Student: What surface does this nanobody cover?

Tutor: It lies across helices and a neighbouring loop of RNA polymerase subunit sigma-24 from Verrucomicrobiota, where arginines border a leucine-rich patch.

Student: The target sequence is: MEHAESLFQTHSGSGDALSEDRIFERTWAETLVTGGLDRLAAFYKTEGKEKLFEELRVFLPGSEAPLPSYAALAVRLGTQESTLRSHVTRLRARYREALREEVRHTVQTDGEVDAELRELLRVLTAS

The starting binder, numbered sequentially rather than by an antibody scheme, is: QVQLVESGGGSVQAGGSLRLSCAASGYTLSEYVVGWFRQAPGKEREGVAALSGVNGKTYYADSVKGRFTVSLDNAKNTVYLQMNSLKPEDTALYYCAATFGLYPRGLDDNYYDYWGQGTQVTVSA

How are variants judged?

Tutor: Structures and outcomes are computed rather than measured, with every ranking based on a predicted interface. Each variant is compared with the parent sequence, the best design so far. Replacements are always in the binder.

Student: What does E31W in CDR1 do?

Tutor: It ranks far lower. Glutamate forms salt bridges with target R96 and R100, despite sitting near the like-charged D114. Tryptophan gives these up to lie against target D114, L117 and L121, where its ring may be too bulky.

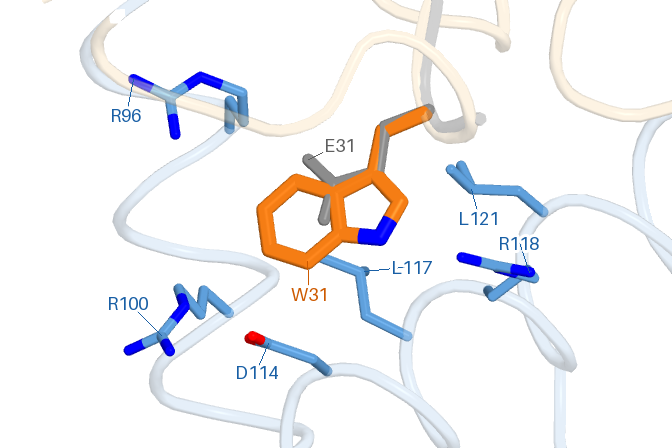
E31W is shown with the old side chain gray, the new one orange, and target residues including R96, R100 and D114 blue. Only one of the repeated predictions is pictured each time, with dashes for its possible hydrogen bonds; a bond that most other predictions lack is treated as absent in the text.

Student: And Y111Q in CDR3?

Tutor: This variant ranks higher and becomes the parent sequence. Tyrosine rests against target L67, whereas the glutamine residue makes a backbone hydrogen bond with target R92. Binder D109 also gains a salt bridge to target R85, so polar pairing with the arginines may explain the gain.

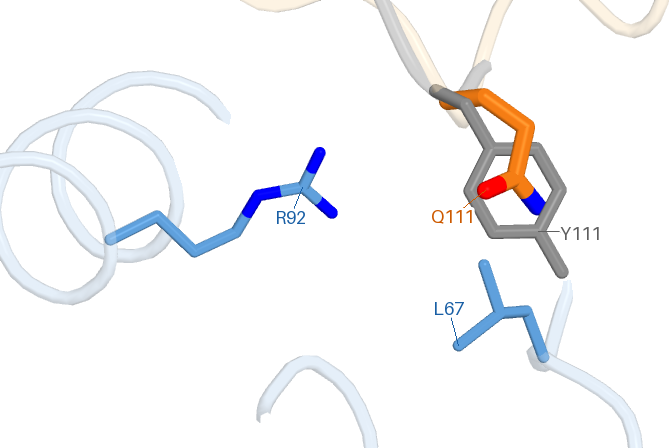
Y111Q is shown beside target L67 and R92.

Student: How does Y114N fare?

Tutor: It ranks lower. This CDR3 tyrosine leans on target T89, while the shorter asparagine finds no steady partner. Binder D113 loses its hydrogen bond to T89 and binder D109 its salt bridge, suggesting that the ring steadies its neighbours.

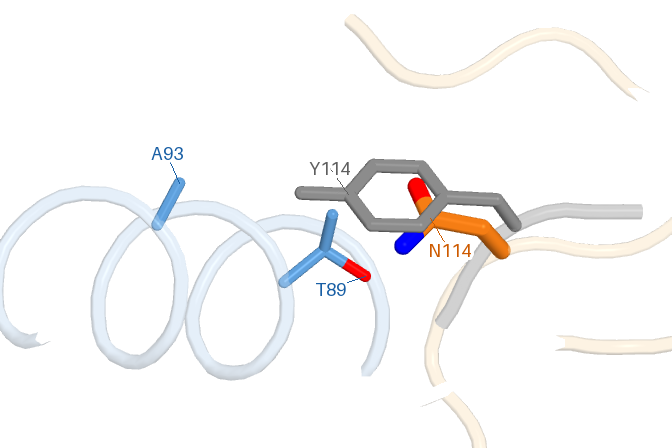
Y114N appears with target T89 and A93.

Student: What about D113Q, next door?

Tutor: The ranking is far lower. Aspartate hydrogen-bonds to target T89 and forms a salt bridge with R92. The longer, neutral glutamine merely touches R92, so charge and reach probably both matter.

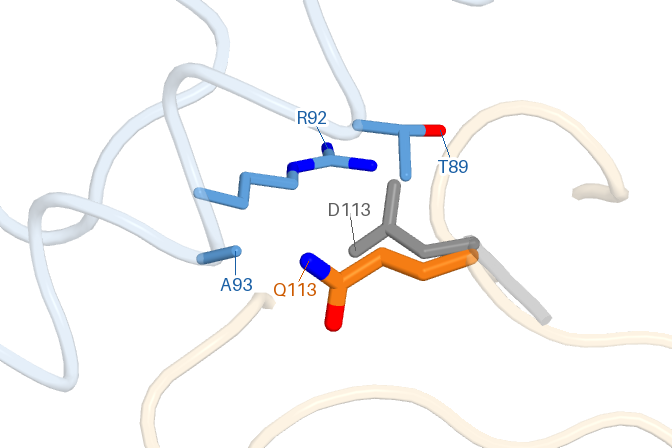
D113Q is drawn with target T89, R92 and A93.

Student: What happens with T99W in CDR3?

Tutor: It ranks higher and joins Y111Q in the parent sequence. Threonine scarcely reaches target R92, but tryptophan packs against it, and aromatic faces generally suit arginine. The pose also shifts: binder F100 gains target P61 and Y95, and binder L102 gains target T125, while binder Y103 leaves target P61 and R92 and the D109 salt bridge goes. The benefit may partly reflect this reseating.

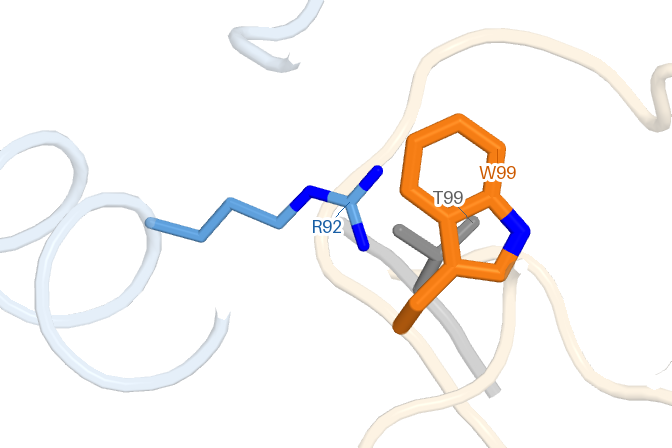
T99W is shown next to target R92.

Student: And S30L, V54L and Y112D together?

Tutor: That combination ranks far lower. L30 adds packing against target R118, and L54 keeps valine's contacts with target L121 and T125. However, position 112 loses its backbone hydrogen bond to target R85, binder Y32 its bond to target R96, and binder F100 its contact with target Y95. No single replacement can be blamed.

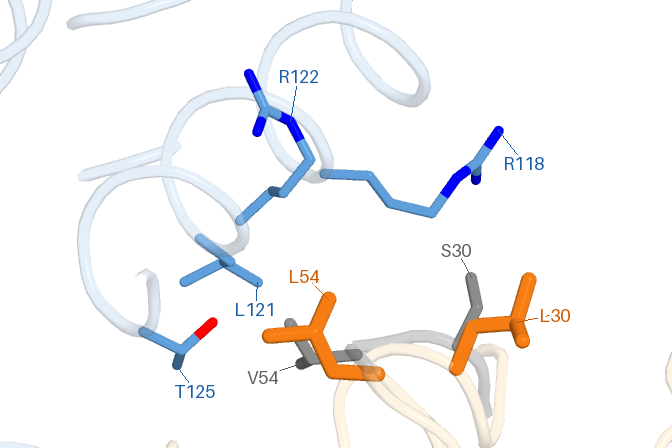
V54L and S30L appear with target R118, L121, R122 and T125.

Student: What does V54R in CDR2 give?

Tutor: A far lower ranking. Valine sits against target L121 and T125, but with arginine the binder cannot be placed reliably. Repulsion from nearby target R118 and R122 is plausible, though no dependable contacts confirm it.

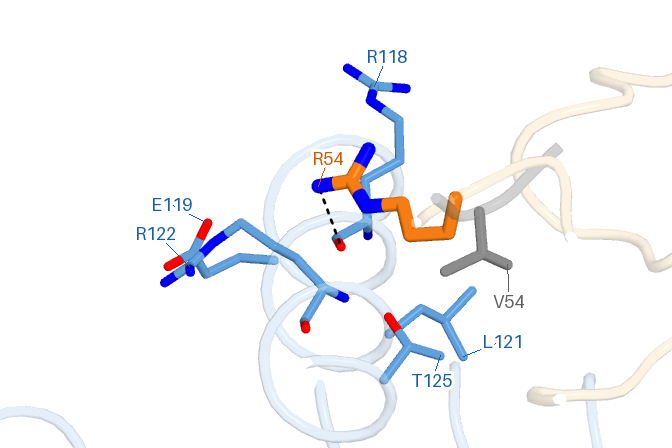
V54R is drawn among target R118, L121, R122 and T125.

Student: How about Y103F in CDR3?

Tutor: It ranks far lower. Tyrosine only grazes target S63 and E64, while phenylalanine, lacking the hydroxyl, settles against target P61. Binder F100 loses target P61 and Y95, and binder L102 loses target T125, so the more hydrophobic ring may displace better packing.

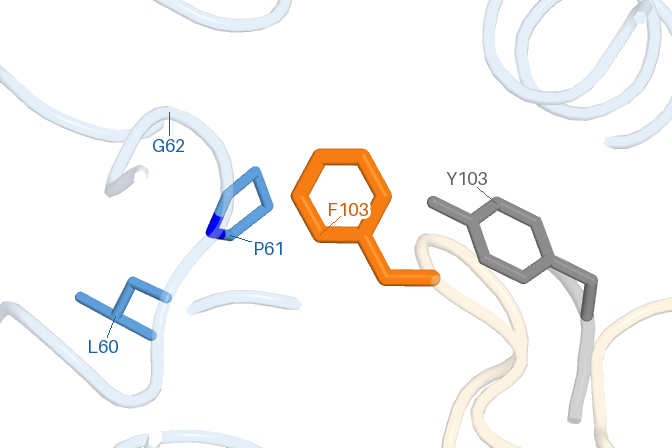
Y103F is shown near target L60, P61 and G62, with the old binder laid onto the new pose.

Student: And N110I, in the same loop?

Tutor: The ranking hardly moves, and the parent sequence stays. Asparagine touches target Y70 and hydrogen-bonds to R85, whereas isoleucine packs against both. Nonpolar contact apparently makes up for the lost bonds.

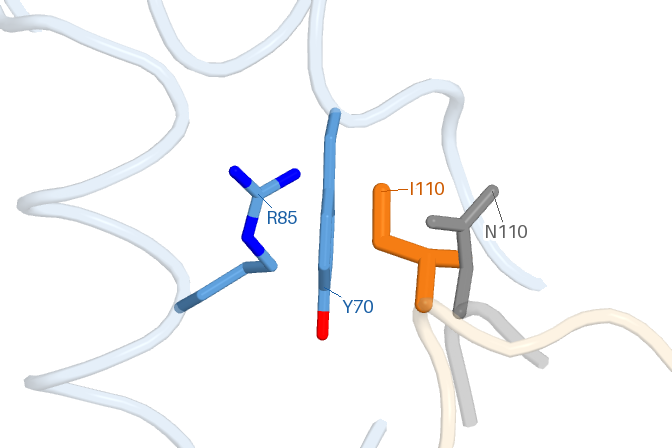
N110I appears with target Y70 and R85.

Student: What comes of L102S, Y103W and Y114G?

Tutor: Together they rank far lower. Leucine contacts target P61, L121, L124 and T125, but the small, polar serine only skims the surface. W103 just brushes target T125, and glycine abandons target T89. Lost packing is a likely cause, though the effects cannot be separated.

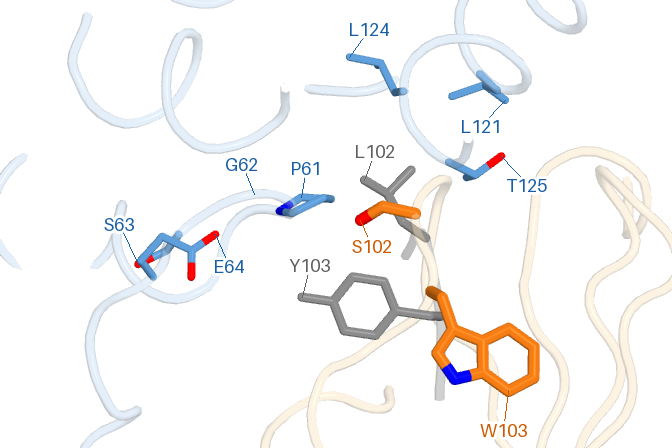
L102S and Y103W are drawn with target residues including P61, L121, L124 and T125.

Student: And S30Q, N55S and L102T?

Tutor: This variant ranks about level and is not kept. Q30 gains packing against target R118, and S55 touches target T125 as asparagine does. T102 retains target L121 and T125 but loses P61 and L124. Gains and losses may cancel.

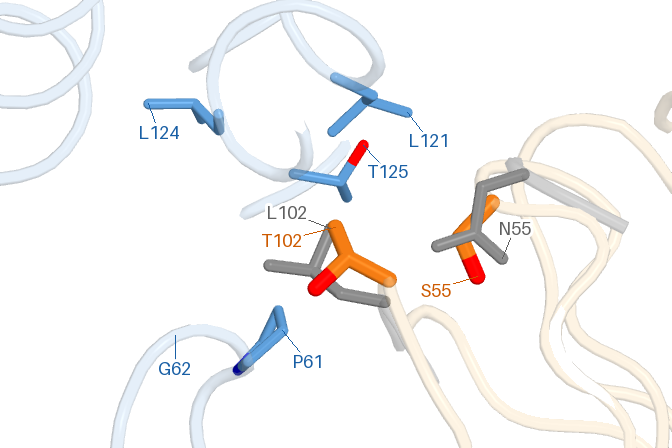
L102T and N55S appear near target P61, L121, L124 and T125.

Student: What does S30T do alone?

Tutor: It ranks about the same, so serine stays. Threonine's extra methyl allows fuller contact with target R118, which serine hardly reaches, but that packing seems to count for little.

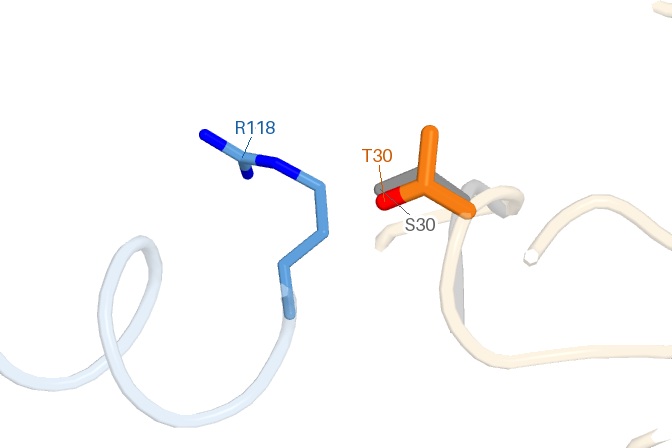
S30T is shown beside target R118.

Student: How does F100L in CDR3 turn out?

Tutor: It ranks far lower. Phenylalanine nestles among target P61, Y95, R96, L99 and L121, bridging loop and helices. Leucine yields no trustworthy pose, so it is only an inference that this pocket needs the larger, flat ring.

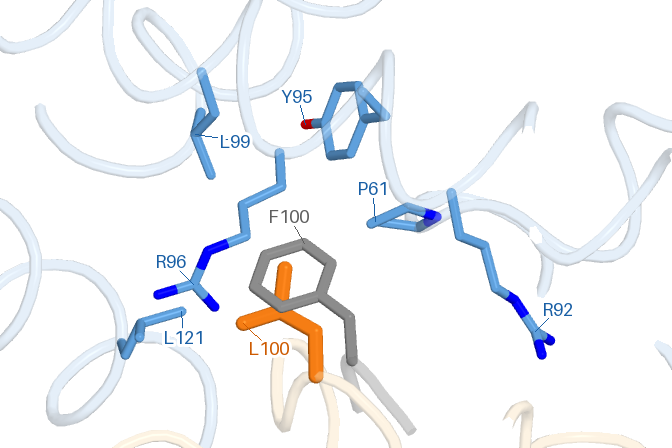
F100L is drawn amid target P61, Y95, R96, L99 and L121.

Student: And the adjacent G101R?

Tutor: This also ranks far lower. Glycine lightly touches target P61, while arginine hydrogen-bonds to the backbone of target L60. That added bond does not explain the drop; perhaps the turn needs glycine's small size or flexibility.

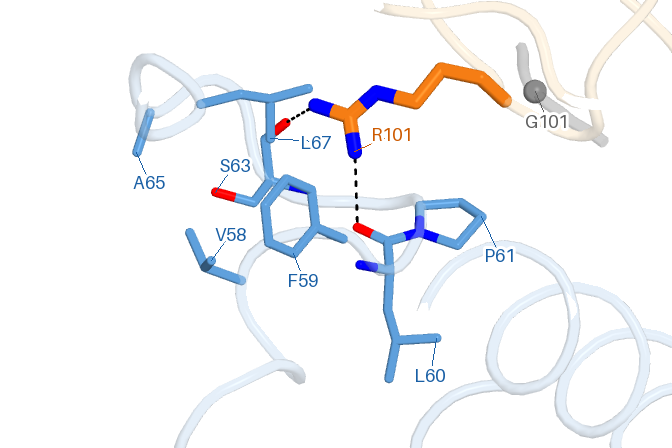
G101R appears with target residues including F59, L60 and P61.

Student: What about D113Y?

Tutor: The variant ranks far lower, and its placement is uncertain. Tyrosine removes the carboxylate that engages target T89 and R92. As with D113Q, this suggests that a short, acidic side chain suits the spot.

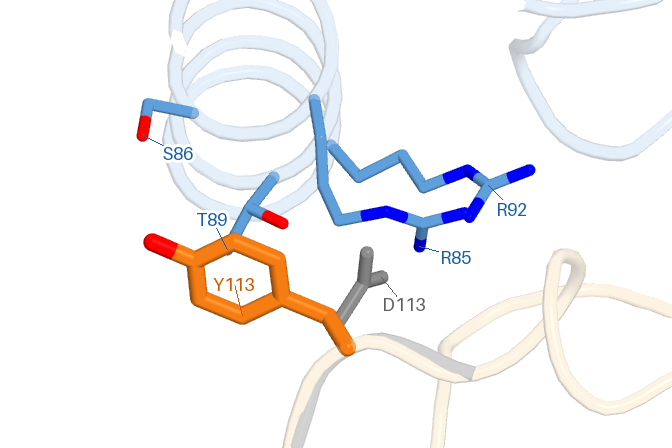
D113Y is shown near target R85, T89 and R92, with the variant laid onto the earlier design's pose.

Student: What happens with E31L, V54L and L102I?

Tutor: They rank higher, and all three enter the parent sequence. L31 gives up the salt bridge to target R96, but removes a negative charge near target D114 and packs against D114, L117 and R118. Binder T28 and S30 gain hydrogen bonds to target D114 and R118, respectively. L54 keeps target L121 and trades T125 for R118 and R122, while I102 keeps only P61 and T125. Leucine at 31 may relieve repulsion without tryptophan's bulk, but no variant isolates any of these replacements.

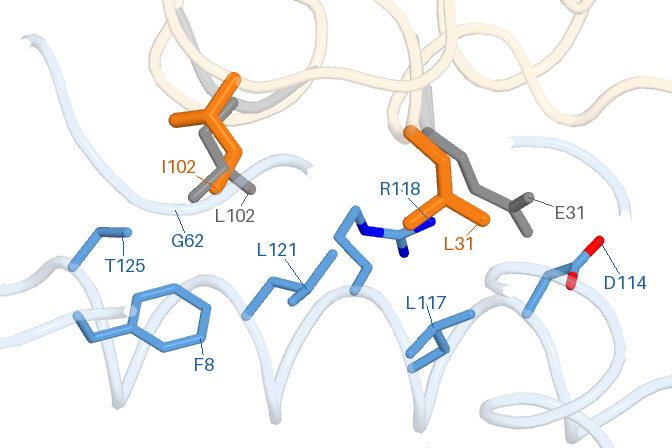
E31L and L102I are drawn with target residues including D114, L117, R118 and T125.

Student: And I102H, Y103L and R105L?

Tutor: That variant ranks far lower. Histidine preserves isoleucine's contacts with target P61 and T125. In the parent sequence, however, Y103 now hydrogen-bonds to target H11 and lies against S63 and E64, while binder R105 bonds to the backbone of target S63, E64 and A65. Neither leucine makes lasting contact, so losing this polar grip probably contributes.

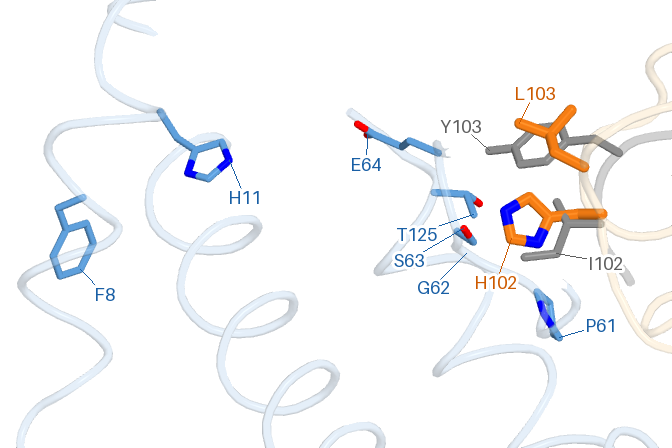
I102H and Y103L appear near target H11, P61, S63, E64 and T125.

Student: Which design is best overall?

Tutor: The one carrying E31L, V54L, T99W, L102I and Y111Q, which ranks far higher than the start and has a confidently predicted interface. Its sequence is: QVQLVESGGGSVQAGGSLRLSCAASGYTLSLYVVGWFRQAPGKEREGVAALSGLNGKTYYADSVKGRFTVSLDNAKNTVYLQMNSLKPEDTALYYCAAWFGIYPRGLDDNQYDYWGQGTQVTVSA

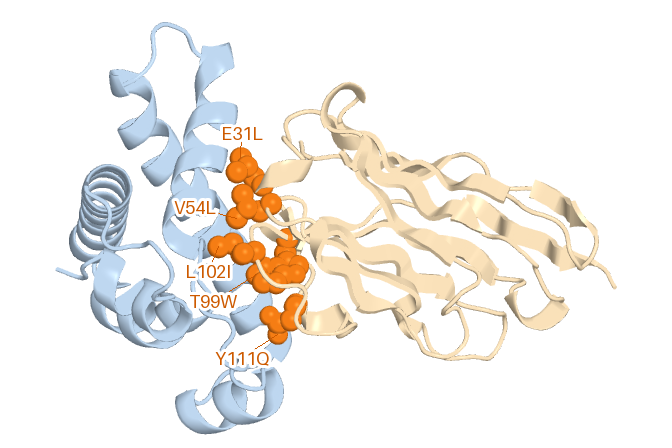
The whole final complex shows the target in pale blue and the binder in pale orange, with side chains that differ from the start as orange spheres.

Student: So what does this target want from a binder?

Tutor: The predictions favor an interface carried mainly by CDR3. Binder F100 supplies an aromatic ring between the target's loop and helices. Target R92 is met by an aromatic W99, a hydrogen-bonding Q111 and a short, acidic D113, while binder Y114 covers target T89. Facing the target's loop, they favor glycine at 101, tyrosine with its hydroxyl at 103 and probably arginine at 105.

Medium-sized aliphatic side chains at binder positions 31, 54 and 102 are favored as a set, while 30 and 110 tolerate some change. The predictions argue against tryptophan at 31, arginine at 54 or 101, removing the ring at 100 or 114, and losing the charge at 113.